Client: The target is a surface antigen domain-containing protein from Cupriavidus.

Target sequence: MRQIRSRHARVALLVLVMATAPAHAYFDYFLNGTVIGTLRKDEVPQYIHLYKDALANVPDGGTVPVQFPAVDRRPAITGTLTLERSRMEQGHKCRRVRSDLAQAGRKERWAGWFCQTPDGDWKRQTAKR

Starting nanobody: QVQLAETGGGLVQPGGARTLSCAASESILSFSAMGWYRQAPGKPRELVAEITGKGKLTYGDSLKGRFTISRDNAANTVNLQMNNLAPEDTALYYCNANRVIKGFIGEYWGQGTQVTVSS

The two are predicted to dock like this:
């Protein structure tokens, strides 16, 4: 059973409180406060390709390196993708991947479940489980 | 919620040309990349072409320079020009877009448009 819940309301954090002057500065700082948020536009699809390839090919317990070199004023991003677990859900293979990133002394982790679609793609589950 | 709408599919003769267009419900400048994928019957989905917000282009290996992706900011579309079409190009063509969202990556797909190259 999938739980579709979050209108992915992310967001909302950007609440009116952040609408004060200088609102753009607070908004940009908030969004740029994560390592993954500093990926360049051309790096985002590379990162997607990397974790989807890992979902398809790396066994549970395996890891894949993450490396994006420093560019302009963006420090290098390093880290790993770890394939933690697999399960079958209503006939679909689902896998949990964890990303551990480091950049200029700060560290960041995200994790999520992805389920394989009939065409072989991987879609992120949005429900908390 | 992001919606992507493909147009331009249909039946085409071998050697012909066709332009696919993908309109987005949000500014295409908000995405890190947009692109085209295709899936032929019995085959896995494959990358056709991708353009990033910085204008970097990537093409799938099997296209042999026959396809060109471009971005039209005024029309808010990403377009795929396909030339010298062959029966092997028959497939369902999907528009794709992605970007960083709070806490992860957002990825969006269109419903697809069929291109059929008749022999």
């Amino acid at each position: 059973m999938r739980q579709i819940r979050s209108r992915h309301a992310r967001v909302a954090l950007l609440v009116l409180v952040m609408a004060t002057a200088p609102a753009h500065a607070y908004f940009d700082y908030f969004l740029n406060g994560t390592v993954i948020g500093t990926l360049r536009k051309d790096e985002v699809p590379q990162y997607i390709h990397l974790y989807k390839d890992a979902l398809a090919n790396v066994p549970d317990g395996g890891t894949v390196p993450v490396q994006f070199p420093a560019v302009d004023r963006r420090p290098a991003i390093t880290g790993t993708l770890t394939l933690e677990r697999s399960r079958m859900e209503q006939g679909h293979k689902c896998r949990r991947v964890r990303s551990d990133l480091a950049q200029a002394g700060r560290k960041e982790r995200w994790a999520g479940w992805f389920c394989q679609t009939p065409d072989g793609d991987w879609k992120r589950q949005t429900a908390k489980r | 919620q992001v919606q992507l709408a493909e147009t331009g599919g249909g039946l085409v003769q071998p050697g012909g040309a066709r332009t696919l267009s993908c309109a987005a419900s949000e500014s295409i400048l908000s995405f890190s990349a947009m692109g085209w994928y295709r899936q032929a019957p019995g085959k896995p989905r494959e990358l056709v072409a991708e353009i990033t917000g910085k204008g970097k282009l990537t093409y799938g290996d099997s296209l042999k320079g026959r396809f060109t992706i471009s971005r039209d900011n005024a029309a808010n579309t990403v377009n795929l020009q396909m030339n010298n079409l062959a029966p092997e190009d028959t497939a369902l063509y999907y528009c794709n877009a992605n970007r960083v969202i709070k806490g992860f990556i957002g990825e969006y797909w269109g419903q697809g448009t069929q291109v059929t190259v008749s022999s």

Consultant: All the structures and outcomes we discuss are model predictions, and none is an experimental measurement.

Client: How does S32D, in the nanobody's CDR1, fare?

Consultant: It ranks far worse than the starting design. The serine rests against target K41 and V44, and with aspartate the model cannot place the nanobody reliably. An acid might seem a good partner for that lysine, but burying a charge beside valine probably costs more than it gains.

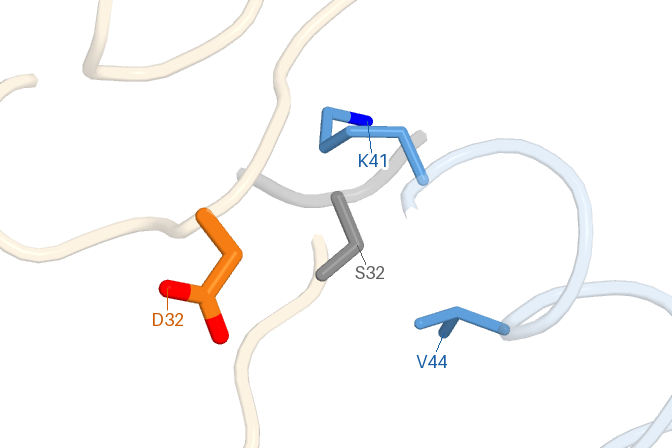
S32D beside target K41 and V44, with the old side chain in gray, the new one in orange and target residues in blue. These views use one predicted model apiece and draw its polar contacts as dashes; the text goes by what most predictions agree on, which may be fewer bonds.

Client: What about V100E in CDR3?

Consultant: Predicted binding is greatly reduced. The valine sits against target I36 and V44, both hydrophobic helix residues, and the mutant has no dependable bound arrangement. Glutamate would likely have to shed water there with no opposite charge to compensate.

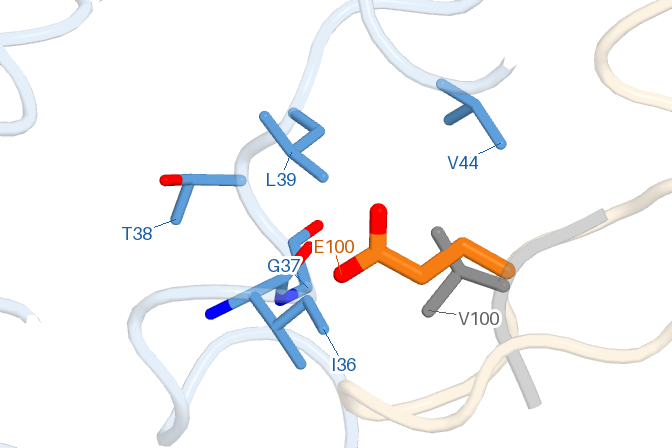
V100E overlaid on the starting pose, near target I36, L39 and V44.

Client: And I105L, further along that loop?

Consultant: The modelled interaction gets much weaker. Isoleucine contacts target Y47 and I48, while leucine leaves the docking uncertain. The two match in size and are similarly hydrophobic, but isoleucine branches closer to the backbone. That suggests shape matters here, either for fitting the helix or for holding the loop.

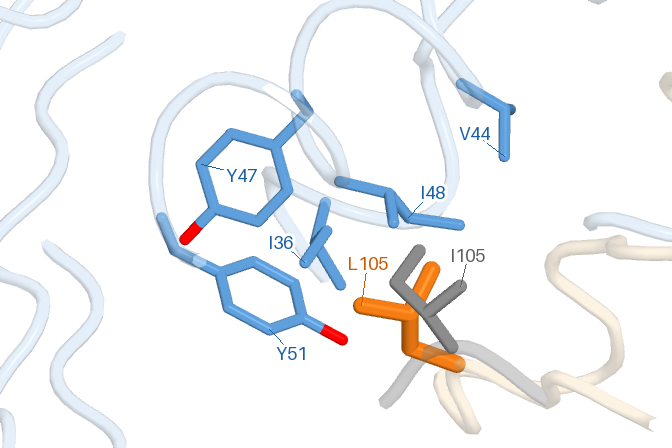
I105L with target V44, Y47, I48 and Y51.

Client: What happens with V100L+I105T?

Consultant: This mutant is far less likely to bind, by the model. The original CDR3 pair covers target I36, V44, Y47 and I48, and no convincing complex emerges once both are replaced. Leucine adds bulk and threonine brings a hydroxyl to an oily surface, so either could be responsible.

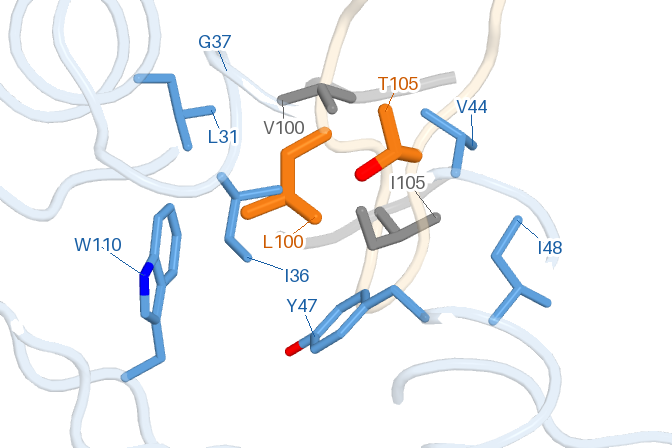
V100L+I105T among target I36, V44, Y47 and I48.

Client: In CDR2, how does T52Q+K54D do?

Consultant: It ranks much worse. Binder T52 touches target D42, and binder K54 lies near the similarly positive target R40. Reversing that charge looks attractive, yet the mutant finds no settled position. Aspartate may be repelled by target D42, or glutamine may be too long for position 52; the pair cannot separate these possibilities.

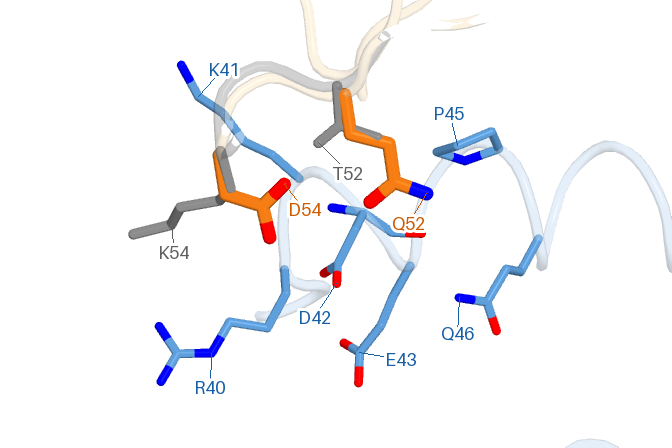
T52Q+K54D superimposed on the starting pose, with target R40, K41 and D42.

Client: Back in CDR3, what does V100S+I105W do?

Consultant: It sharply reduces predicted binding. The valine and isoleucine meet the hydrophobic surface around target V44 and I48, whereas their replacements have no trustworthy contacts to inspect. Serine plausibly leaves part of that surface uncovered, and tryptophan may crowd the rest.

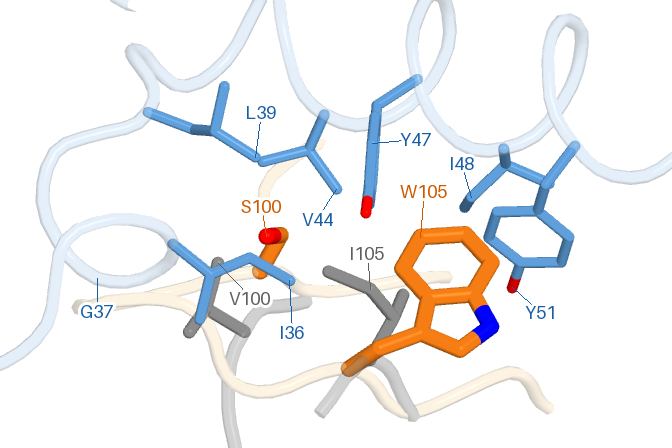
V100S+I105W laid over the starting pose, near target I36, V44, Y47 and I48.

Client: How about G53P in CDR2?

Consultant: By the model, binding becomes much less likely. The glycine only grazes target K41, so lost contact hardly explains why the mutant cannot be placed with confidence. Proline restricts the backbone and may rule out a turn this loop needs.

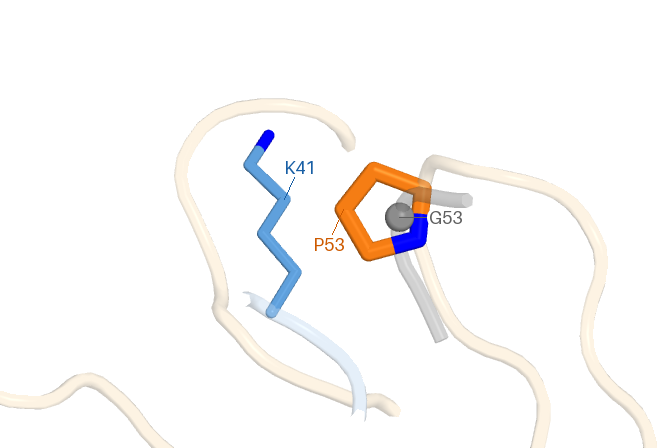
G53P overlaid on the starting pose beside target K41.

Client: And K102G in CDR3?

Consultant: That also ranks far worse. The lysine has no consistent partner on the target, and the glycine mutant has no reliable docking, so the contacts don't explain the result. Extra flexibility between binder V100 and I105 is one possibility.

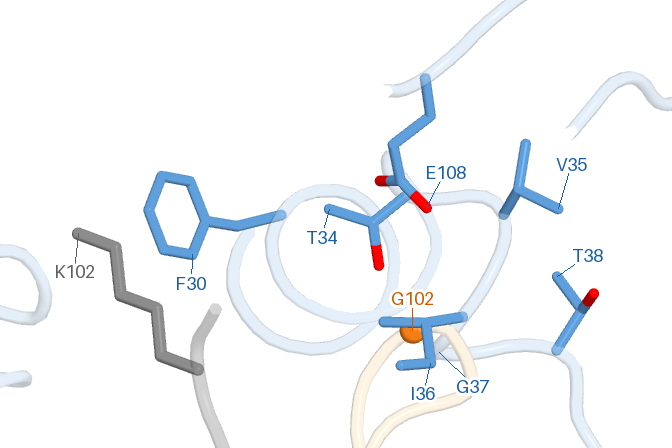
K102G superimposed on the starting pose, with target T34, V35, I36 and E108.

Client: What of A33I+V100W, spanning CDR1 and CDR3?

Consultant: The modelled interaction is far weaker. Binder A33 lies against target P45, and binder V100 against target I36 and V44. With both enlarged, the complex becomes uncertain, perhaps because the extra bulk holds the nanobody off the helix.

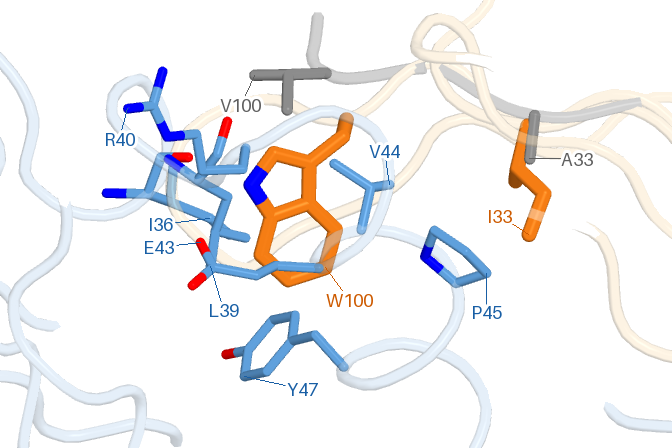
A33I+V100W laid over the starting pose, near target I36, V44 and P45.

Client: And S32M+A33M, both in CDR1?

Consultant: Predicted binding falls steeply, so the starting design remains the incumbent. These small residues fit against target K41, V44 and P45, and the methionine version yields no clear binding mode. Even flexible side chains may be too long for such a close approach, though neither mutation is isolated here.

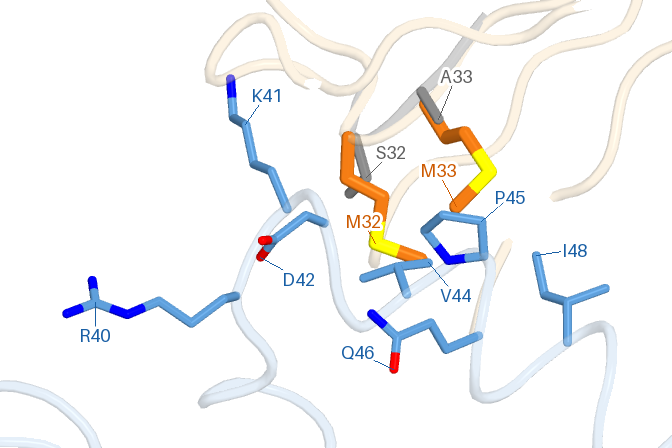
S32M+A33M overlaid on the starting pose, with target K41, V44 and P45.

Client: What does K54N do in CDR2?

Consultant: It greatly improves predicted binding, and this mutant becomes the incumbent. Where lysine put a positive charge near target R40, asparagine nestles against target D42 and hydrogen-bonds to it. The likely benefit is that a neutral amide relieves the repulsion while offering the acid a donor. Elsewhere, binder F104 loses its contact with target W110, which does not prevent the gain.

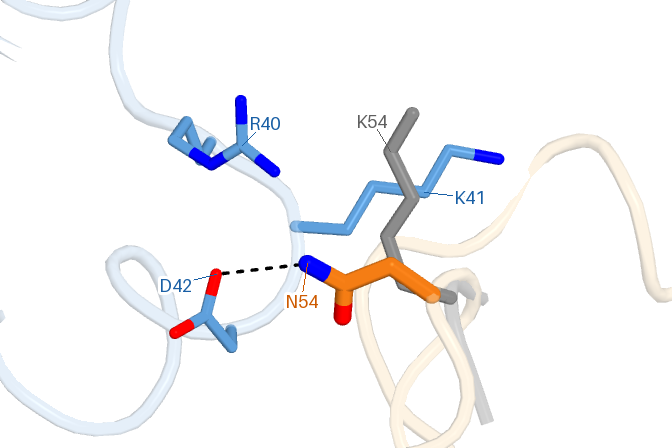
K54N beside target R40, K41 and D42.

Client: With K54N carried forward, how does E107Y in CDR3 compare?

Consultant: It ranks far below the incumbent. The glutamate forms a salt bridge with target K52, although it also sits near the negative target D121. Tyrosine removes both the attraction and the repulsion, and the docking becomes unreliable, which suggests the attraction matters more.

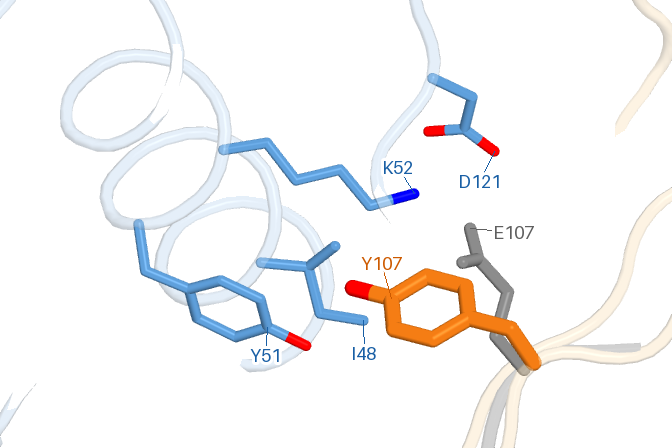
E107Y superimposed on the incumbent's pose, with target I48, Y51, K52 and D121.

Client: And E107R at the same position?

Consultant: Again the modelled interaction gets much weaker. Arginine could in principle pair with target D121, but no credible complex supports that. It would also bring a positive charge toward target K52. Both replacements are consistent with a need for the original salt bridge.

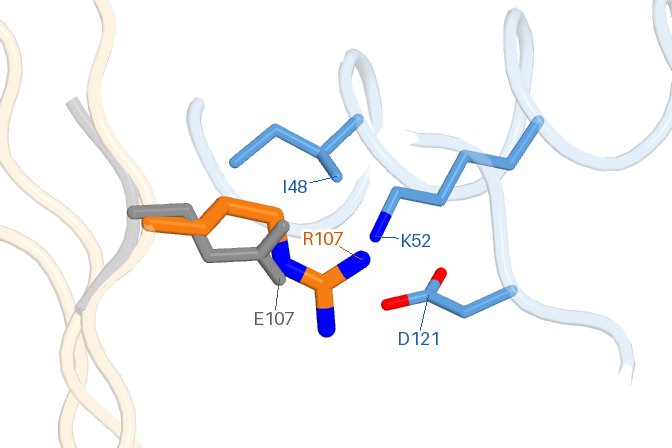
E107R laid over the incumbent's pose, near target I48, K52 and D121.

Client: How does N54Q+K56T fare in CDR2?

Consultant: It ranks better and takes over as the incumbent. Asparagine engaged only target D42; glutamine, one carbon longer, lies along target R40, K41 and D42 and hydrogen-bonds to the backbone of the latter two. At binder position 56, lysine simply leaned on target D42, while threonine hydrogen-bonds to it. The unchanged binder T52 gains a hydrogen bond to that aspartate too. This richer polar network plausibly explains the gain, but neither mutation can be credited alone.

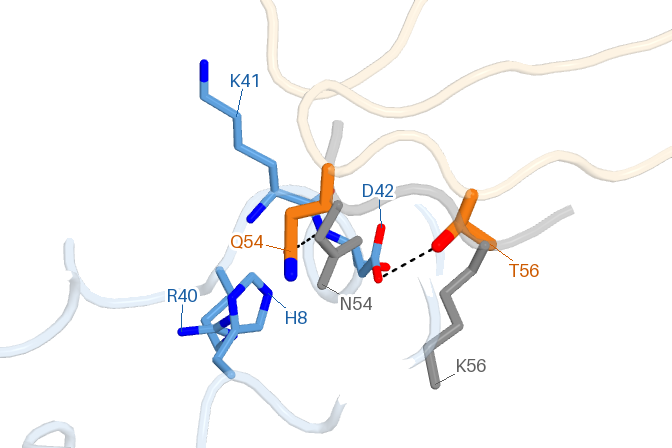
N54Q+K56T with target R40, K41 and D42.

Client: Starting from the design with Q54 and T56, what does G53Q+Q54D give?

Consultant: A large reduction in predicted binding. The new Q53 presses on target K41, which glycine only brushed, but D54 keeps just a glancing contact with that lysine in place of the glutamine's network. The nanobody shifts, its T52 and T56 lose their hydrogen bonds to target D42, and its L29 loses a backbone hydrogen bond to target K41. An acid near target D42 may be unwelcome, or a side chain at binder position 53 may displace the loop.

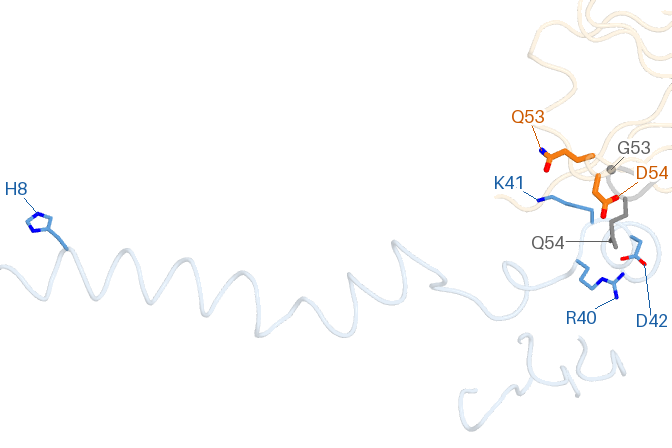
G53Q+Q54D near target R40, K41 and D42.

Client: What about L29G+S32D in CDR1?

Consultant: The mutant is much less likely to bind, according to the model. In the incumbent, L29 makes the backbone hydrogen bond to target K41, and S32 touches target K41 and V44; the mutant has no well-defined placement. Glycine could keep a backbone bond but may loosen the loop. S32D was already harmful alone in the starting design, so it may be enough here.

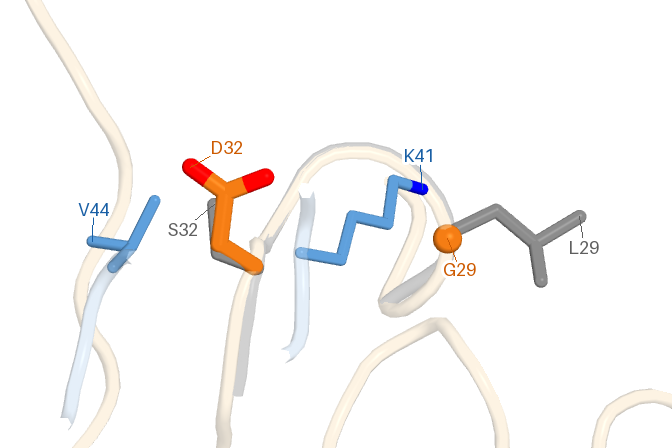
L29G+S32D overlaid on the incumbent's pose, beside target K41 and V44.

Client: And S32L+I105T, across CDR1 and CDR3?

Consultant: That pair ranks far worse. Binder I105 now contacts target V44 as well as Y47 and I48, and binder S32 meets the same valine. With both changed, the model cannot settle on a complex. Crowding by leucine and poorer hydrophobic cover by threonine are both plausible.

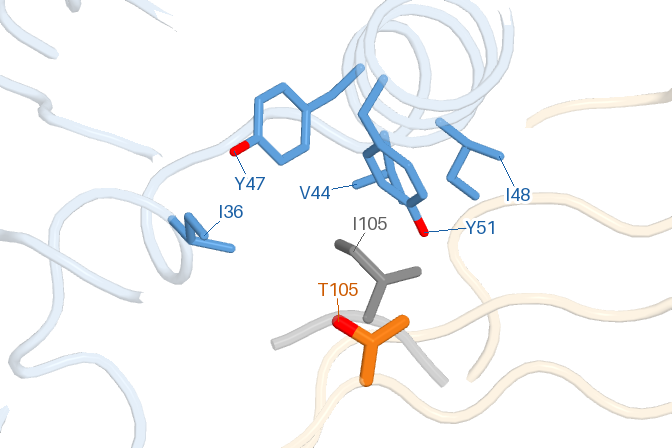
The I105T mutation of S32L+I105T, with target V44, Y47 and I48.

Client: What does I105T do by itself?

Consultant: It greatly weakens the modelled interaction, so the incumbent stays. The isoleucine's fit against target V44, Y47 and I48 gives way to uncertain docking. Threonine keeps the branch near the backbone but is smaller and polar, while leucine earlier kept the size but moved the branch. Together they suggest this site needs both shape and hydrophobicity. I105T could also account for the two double mutants containing it, leaving the effects of V100L and S32L unresolved.

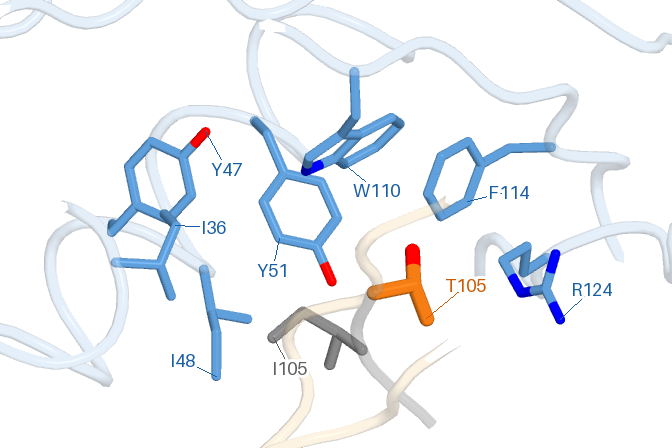
I105T among target I36, Y47, I48 and Y51.

Client: Which design is best overall?

Consultant: The one carrying K54Q+K56T relative to the start. It ranks far better than the starting nanobody, and its interface is predicted with confidence.

Final sequence: QVQLAETGGGLVQPGGARTLSCAASESILSFSAMGWYRQAPGKPRELVAEITGQGTLTYGDSLKGRFTISRDNAANTVNLQMNNLAPEDTALYYCNANRVIKGFIGEYWGQGTQVTVSS

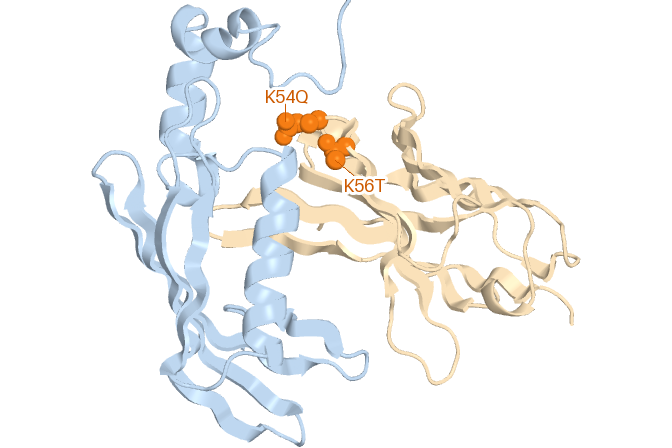
The whole final complex, with the target in pale blue, the nanobody in pale orange and the K54Q+K56T side chains as orange spheres.

Client: So what does this target want from a binder?

Consultant: The predictions favor neutral hydrogen-bonding side chains facing the mixed charges of target R40, K41 and D42. That means an amide at binder position 54, best as glutamine together with T56, and T52 alongside them bonding to target D42.

Over target I36, V44, Y47 and I48, they favor compact, branched hydrophobic residues, namely binder V100 and I105. Small S32 and A33 suit the nanobody's close approach to target K41, V44 and P45, and an acid at binder position 107 pairs with target K52. Binder G53 and K102 are worth keeping despite little direct contact, possibly for loop shape. The final model also pairs framework R45 with target D119 and sets binder E50, N98 and F104 against target P45, I48 and R124 respectively, but no mutant tests those positions.

The predictions argue against acids at binder positions 32 and 100, leucine or threonine at 105, proline at 53, glycine at 102 and giving up the salt bridge at 107. An acid at 54 and extra bulk at 32, 33 or 100 also look unfavorable, though that evidence comes only from paired mutations.